# Antibody substitutions against 8-oxo-dGTP diphosphatase

The target is 8-oxo-dGTP diphosphatase from Alphaproteobacteria (residues unprefixed): MTPSDNSATHFPVSIKGVIVHDGRVVLLRNERQEWELPGGKLELSESPTACLAREIAEELNISVEIDAVLDSWVYAIAPGINVLIVTYGCRVNGLGGMAISHEHKELATFALHDVAELNMPPGYKASIHAWAARLARETA

Starting Fv (heavy chain H:, light chain L:, each numbered sequentially): VH: EVQLVQSGAEVKKPGESLKISCKGSGYDFTKRFIGWVRQMPGKGLEWMGFINPKKSKINYAPSFQGQVTISADKSISTAYLQWSSLKASDTAMYYCARLEFTDGNALLDSWGQGTLVTVSS VL: DIQMTQSPSSLSASVGDRVTITCRASQSISRFLAWYQQKPGKAPKLLIYAASTLQSGVPSRFSGSGSGTDFTLTISSLQPEDFATYYCQQSYIMSFTFGQGTKVEIK

Predicted structure:
Amino acid sequence: MTPSDNSATHFPVSIKGVIVHDGRVVLLRNERQEWELPGGKLELSESPTACLAREIAEELNISVEIDAVLDSWVYAIAPGINVLIVTYGCRVNGLGGMAISHEHKELATFALHDVAELNMPPGYKASIHAWAARLARETA
Amino acid sequence: EVQLVQSGAEVKKPGESLKISCKGSGYDFTKRFIGWVRQMPGKGLEWMGFINPKKSKINYAPSFQGQVTISADKSISTAYLQWSSLKASDTAMYYCARLEFTDGNALLDSWGQGTLVTVSS
Amino acid sequence: DIQMTQSPSSLSASVGDRVTITCRASQSISRFLAWYQQKPGKAPKLLIYAASTLQSGVPSRFSGSGSGTDFTLTISSLQPEDFATYYCQQSYIMSFTFGQGTKVEIK
């Protein structure tokens, strides 16, 4: 970021996806035992949906239908280090035989009612609840 | 302008090792995946797996896990497919292809010209 | 693994004919299906992705349809340069699978 006055502010951008199937959300566990949404850093000359598809393919070995933008916010990772998080709702017809790994706890699904208690940033929890609410309205 | 140029045809004997290459140009090599596809003589297309060159993360199709090694050297924009001990049944055409994500869809949008590998005694 | 079954395995047709090739997935793959053309001695060429979206530079006589398990590639008016083998490919699970191919011969 160049603070030379009227230049646009620049942020690293991370694109995250909320995948809900049969009342369960798909999450990944990092090395610090924290849960996070699948996704990752947006690259130059890459659309947000291409980024999310690429990250989900790499992390989860599947394709998903990328639907609505759910939320965006600036996440302060550390002093002076900020990332713009953008979350999307995603749809699947099934997880393609994706199994919950108990051994590594790197990939798991959680019932939506258990999300509040997870060790996970509140912005991700808010996005999960927002997507779940939209999906519930569709079936009501 | 996207190009994938593969190494030349190979004639080998069973038990020999082999490493074939796929050099990408016309795009940022580290921002797209490279996949490998086998086509046995007179047969259809078989997916072998892909590599993310930026992270060196590899996904093998189940039937090729342990049968080949996929790798990349991002400093020279090149992906590799390698056998430690060739079998006669490895005789095939091998294609590399760029794995692109367009409108949220994974697709193989650019293909190398193929490398014919012939393994016979 | 998701099995992709093409029909027919081969067909003969005349220039100008409408040609239809079908592809069936062993489970729903939503719209995550691509079609490729391969001419003898050449690499495959992407024609259609997302079941129905035409790749840039592909003639408009090619079209795709379907969702779920049943998909169709149509060539509205067959041309001499369309003599090739056509493959469908699922991209729903990243361990991709191709159909066995449909060889289109000019009668």

All structures and outcomes here are model predictions rather than experimental measurements.

## The heavy-chain loops and CDR-L3

The first mutant, H:Lys31Arg with H:Lys54His and H:Gly104Glu, ranks lower than the starting baseline. H:Arg31 moves from Glu43 to Leu44, H:His54 gives up the Glu43 salt bridge, and H:Glu104 finds no stable partner. Packing by H:Phe101 and L:Met94 also thins, which may contribute.

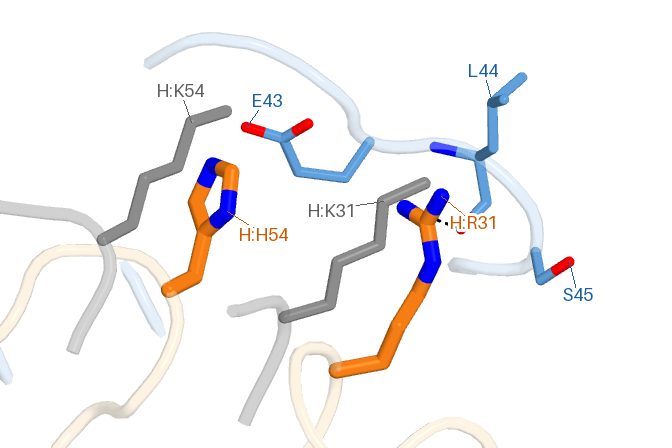
H:Lys31Arg and H:Lys54His near Glu43 and Leu44, with old side chains gray, new ones orange and target residues blue. Each close-up shows one of several predicted models, with close polar atoms joined by dashes; the text follows the consensus of the predictions, so the two can differ.

With H:Asn52Phe, L:Phe32Trp and L:Tyr92Leu, predicted affinity decreases sharply. No reliable pose emerges. Phenylalanine cannot reproduce H:Asn52's hydrogen bond to Glu58, and tryptophan may crowd Ser63 and Val64.

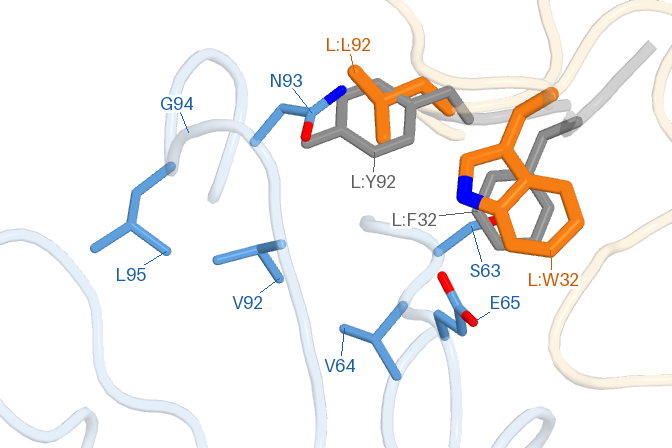
L:Tyr92Leu and L:Phe32Trp around Ser63, Val64 and Gly94.

H:Lys31Ser, H:Asn52His and H:Lys54His together rank higher and become the baseline. In CDR-H2, H:His52 keeps the Glu58 hydrogen bond while adding packing against Arg54, plausibly because imidazole is both polar and flat. H:His54 rests on Glu43, H:Ser31 only grazes it, and H:Arg32 gains a hydrogen bond to the Ser45 backbone. The Glu43 salt bridge appears dispensable.

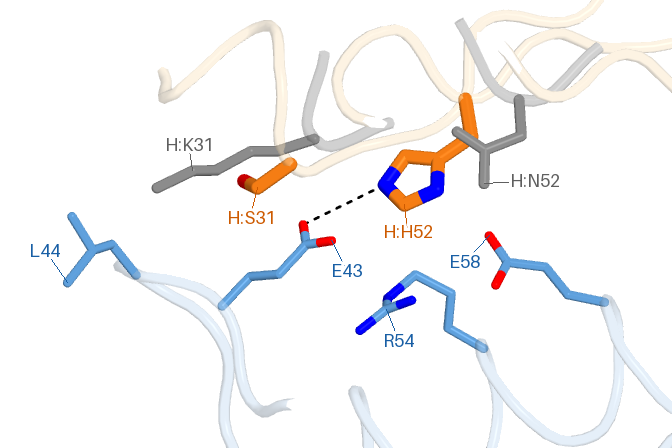
H:Lys31Ser and H:Asn52His beside Glu43, Arg54 and Glu58.

Combining H:His52Asn, H:Phe101Asp and L:Ile93His ranks far lower, with no trustworthy pose. Asparagine at H:52 docked in the starting design, so I suspect CDR-H3: aspartate puts charge where H:Phe101 covered the largely nonpolar helix face of Ala50, Ala53, Arg54 and Ala57.

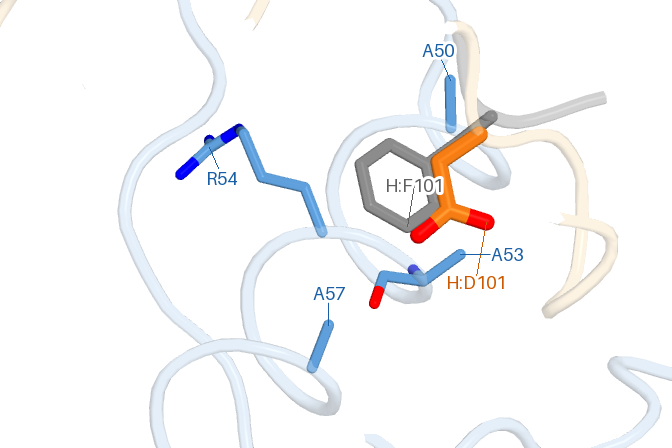
H:Phe101Asp overlaid on the baseline pose at Ala50, Ala53, Arg54 and Ala57.

## The light chain and the loops around Ser63 and Gly94

The CDR-L1 mutant L:Gln27Met plus L:Phe32Leu underperforms in silico. L:Met27 gains packing on Gly96, and L:Leu32 still contacts Ser63 and Val64. The contacts explain little, though leucine may cover that surface less fully than a ring.

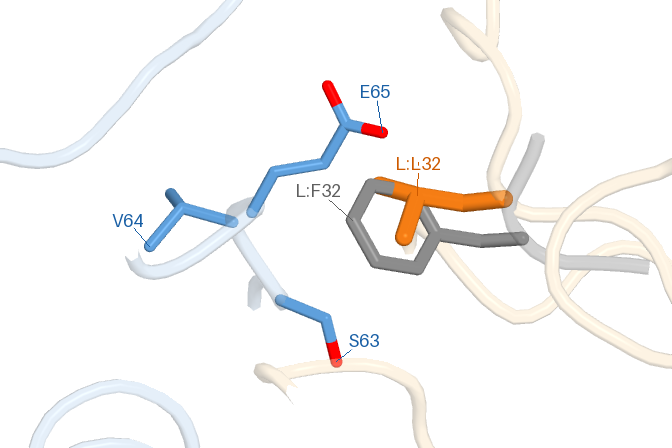
L:Phe32Leu next to Ser63 and Val64.

Predicted affinity is much lower for H:Arg32Ser with L:Tyr92Asp, and the complex cannot be modelled confidently. H:Arg32 had hydrogen-bonded to the Ser45 backbone, and L:Tyr92 to backbone at Ser63, Gly94 and Gly96. Both replacements are probably too short to reach across to Ser45 or the glycines.

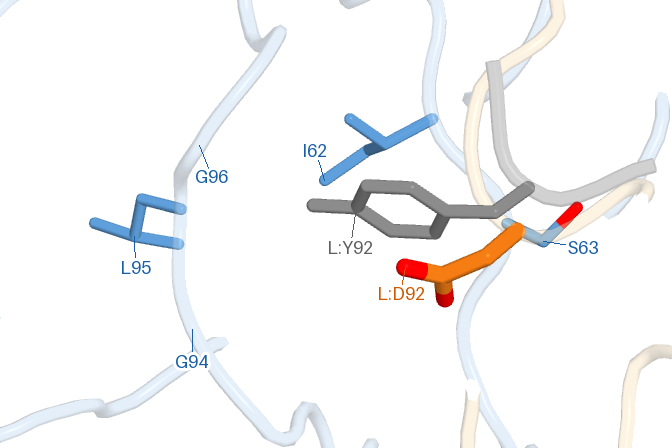
L:Tyr92Asp near Ser63, Gly94 and Gly96.

L:Tyr92Val and L:Ile93Val, both in CDR-L3, rank lower. L:Val92 keeps the backbone pairing with Ser63 but loses Ile62, Gly94 and Gly96, while L:Val93 still touches Gly97. That suggests L:92 benefits from a long side chain with a polar tip.

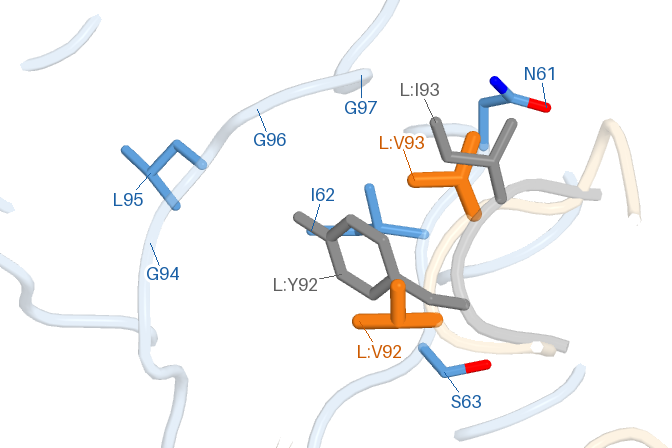
L:Tyr92Val and L:Ile93Val beside Ser63, Gly94, Gly96 and Gly97.

## CDR-H3 and CDR-L3 from Asn61 to Ile66

H:His52Asp, H:Thr102Val and H:Gly104Asp cause a large decrease in predicted affinity. The pose shifts, and H:Asp52 sits near Glu58, likely turning a hydrogen bond into repulsion. H:Asp104 picks up a bond to the Ile66 backbone, evidently too little to compensate, and H:102 stays without a stable contact.

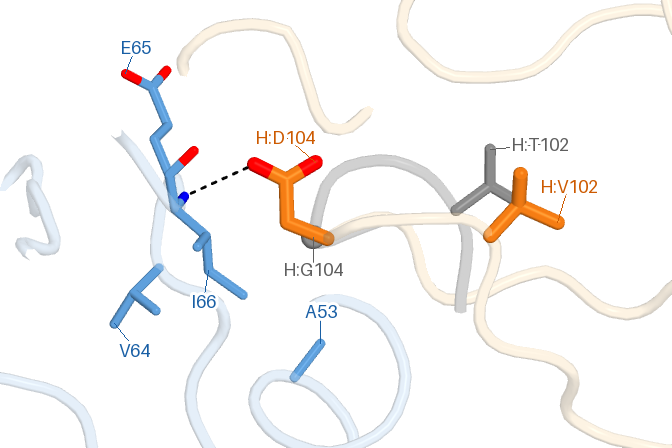
H:Gly104Asp and H:Thr102Val with Ala53, Val64, Glu65 and Ile66.

For L:Ile93Tyr with L:Ser95Val, predicted affinity is lower. L:Tyr93 adds Asn61 to its Gly97 packing, and L:95 still only brushes Asn61. Neighboring L:Tyr92 loses Gly96, but gains elsewhere leave the cause unclear.

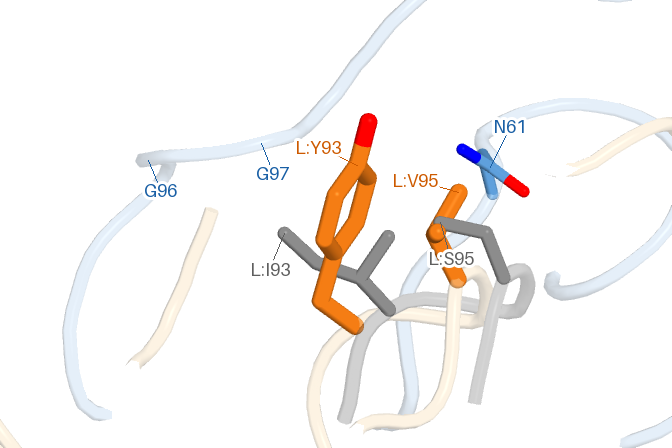
L:Ile93Tyr and L:Ser95Val near Asn61, Gly96 and Gly97.

The mutant carrying H:Phe33Leu, H:Gly104Tyr and L:Met94Phe outperforms the baseline in silico and replaces it. H:Tyr104 packs against the strand residues Glu65 and Ile66, where glycine offered almost nothing. L:Phe94 preserves methionine's contacts with Ala57, Asn61, Ile62 and Ser63, including the Asn61 backbone bond. H:Leu33 keeps Arg54 but releases Glu58. Broader aromatic coverage may explain the gain, though no substitution is isolated.

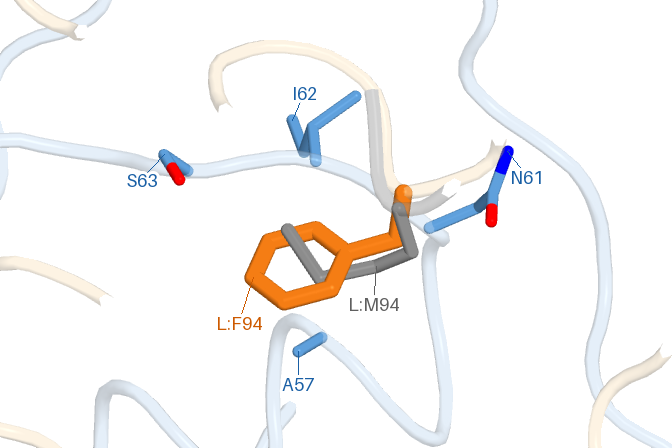
L:Met94Phe against Ala57, Asn61, Ile62 and Ser63.

## The helix from Ala50 to Glu58

H:Lys55Glu, H:Phe101Val and L:Ser30Glu rank far lower. The antibody docks differently, with H:Val101 at Ala133 and Arg137 and L:Glu30 grazing Pro122. Reversing H:55's charge removes salt bridges to Glu55, Glu58 and Glu103, while valine offers the helix less surface. Either could dislodge the pose.

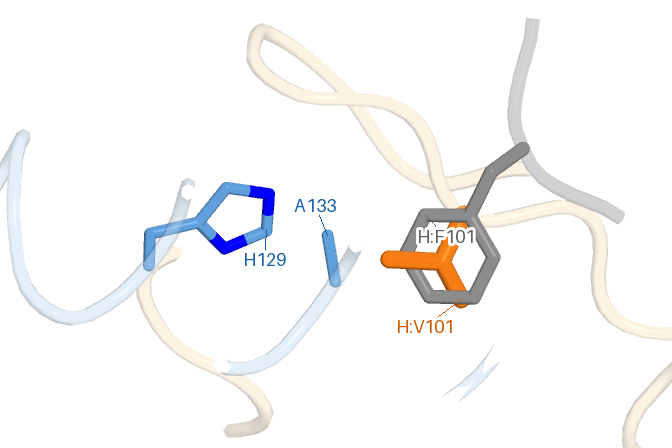
H:Phe101Val near His129 and Ala133, with the previous binder overlaid on the new pose.

Predicted affinity again decreases steeply with H:Phe50Glu, H:Phe101Leu and L:Ser30Arg. Docking is uncertain, but H:Phe50 had packed on Glu58, so glutamate there would bring like charges together. Leucine also removes the ring covering Ala50, Ala53 and Arg54.

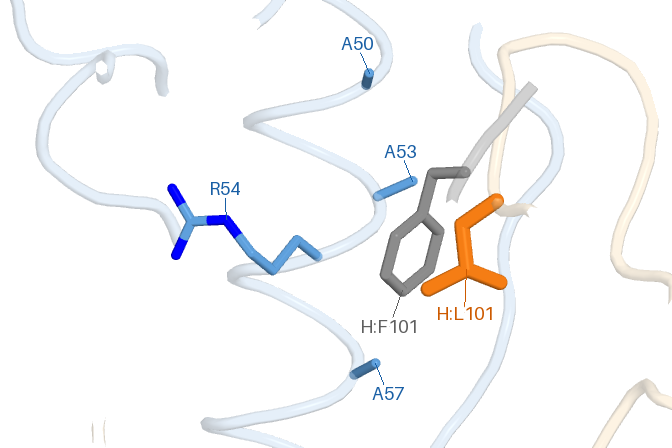
H:Phe101Leu beside Ala50, Ala53 and Arg54.

H:His54Val, H:Phe101Val and H:Tyr104Gln underperform badly in silico, giving no dependable pose. Each removes a ring from a packing site: Glu43, the helix and the Glu65–Ile66 strand, respectively. Their individual costs cannot be separated.

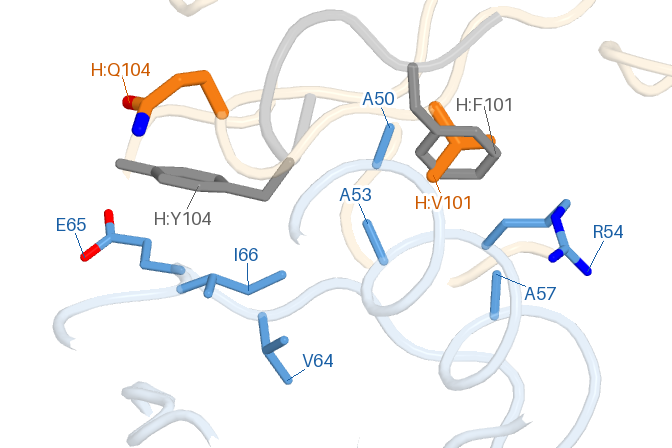
H:Phe101Val and H:Tyr104Gln with Ala50, Ala53, Arg54, Glu65 and Ile66.

The combination H:His52Trp, H:Tyr104Glu and L:Ile93Thr ranks much lower. H:Trp52 packs on Glu43 and Arg54 but lacks histidine's hydrogen bonds to Glu43 and Glu58, suggesting that a ring alone is insufficient. H:Glu104 loses the strand, perhaps repelled by Glu65, while L:Thr93 retains Gly97.

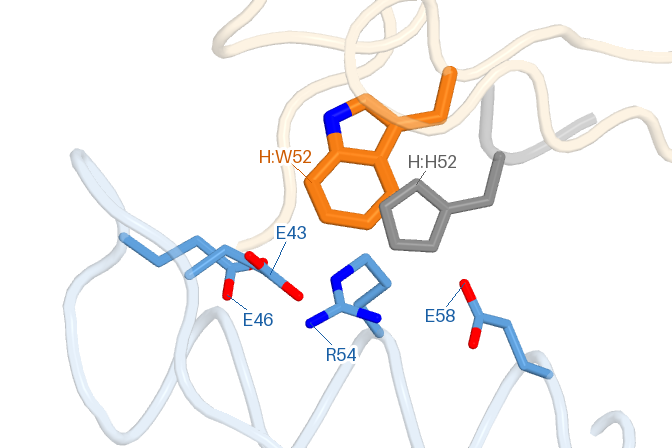
H:His52Trp among Glu43, Arg54 and Glu58.

## Around Ser63 and the heavy-chain rim

With H:Thr102Val and L:Tyr92Arg, predicted affinity increases, and both are carried into the baseline. L:Arg92 keeps tyrosine's bonds to Ser63 and Gly94 and adds hydrogen bonds to Asn93 and the Ser63 backbone. A long, flexible donor suits exposed loop carbonyls. H:102 has no stable contact before or after, so arginine is the likelier contributor.

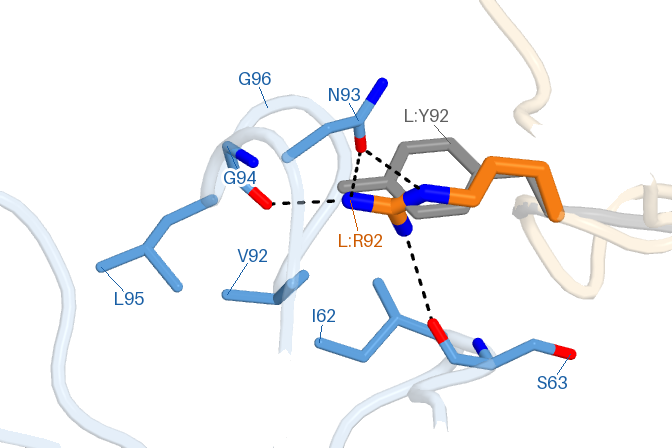
L:Tyr92Arg with Ser63, Asn93 and Gly94.

H:Tyr104Asn, L:Phe32Ile and L:Ser95Gly give much lower predicted affinity. No convincing pose is found. Losing the rings on Glu65–Ile66 and Ser63–Val64 probably weakens adjoining patches, and glycine may loosen CDR-L3.

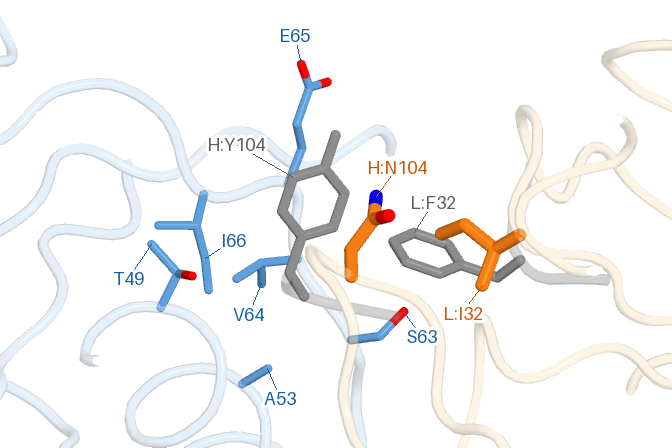
H:Tyr104Asn and L:Phe32Ile along Ser63, Val64, Glu65 and Ile66.

H:Ser31Pro, H:Asn59His and L:Phe32Ile also rank far lower. H:Pro31 still packs on Glu43, and H:His59 gains a bond to the Glu58 backbone. However, L:Ile32 loses Val64, L:Arg92 loses a Ser63 bond, and H:Asp103 loses its bonds to Thr49 and Ala50. These scattered losses suggest a disturbed fit.

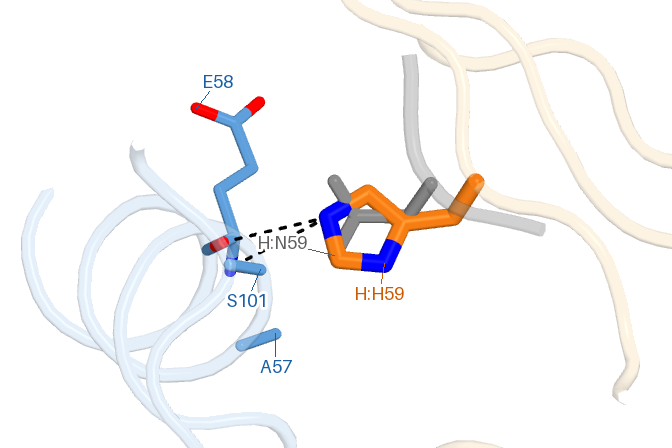
H:Asn59His near Ala57, Glu58 and Ser101.

## The whole interface

The best design carries H:Lys31Ser, H:Phe33Leu, H:Asn52His, H:Lys54His, H:Thr102Val, H:Gly104Tyr, L:Tyr92Arg and L:Met94Phe. It ranks far higher than the start, with a confidently predicted interface.

Its sequence: VH: EVQLVQSGAEVKKPGESLKISCKGSGYDFTSRLIGWVRQMPGKGLEWMGFIHPHKSKINYAPSFQGQVTISADKSISTAYLQWSSLKASDTAMYYCARLEFVDYNALLDSWGQGTLVTVSS VL: DIQMTQSPSSLSASVGDRVTITCRASQSISRFLAWYQQKPGKAPKLLIYAASTLQSGVPSRFSGSGSGTDFTLTISSLQPEDFATYYCQQSRIFSFTFGQGTKVEIK

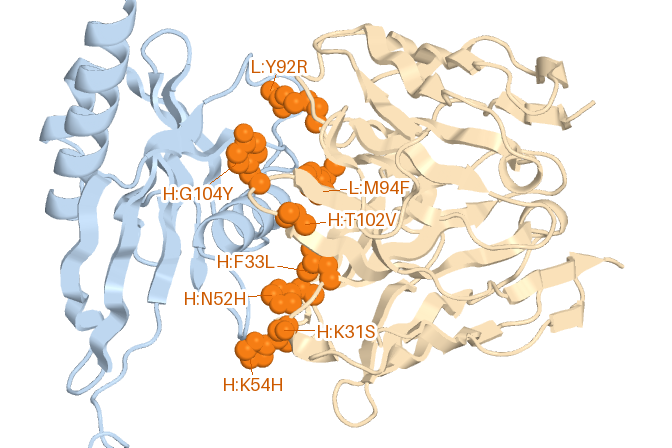
The final complex, with the target pale blue, the binder pale orange and side chains changed from the start as orange spheres.

## What the predictions favor

Because the substitutions came in groups, these preferences are inferences. On the nonpolar and strand surfaces, the predictions favor aromatic cover: H:Phe101 on Ala50, Ala53 and Arg54, H:Tyr104 on Glu65 and Ile66, L:Phe32 on Ser63 and Val64, and L:Phe94 between Ala57 and Ser63.

Around the acidic Glu43, Glu55 and Glu58, they favor hydrogen-bond donors and positive charge: compact histidines at H:52 and H:54, and lysine at H:55. For exposed loop backbone, they favor long donors, with H:Arg32 reaching Leu44 and Ser45, and L:Arg92 reaching Ser63 and Gly94. CDR-L3's backbone pairing with Asn61 and Ser63 persists through each improvement.

The predictions disfavor acidic side chains at H:50, H:52, H:55 and H:104, bulkier rings at H:52, shorter residues at L:92, and giving up the phenylalanine at H:101 or L:32.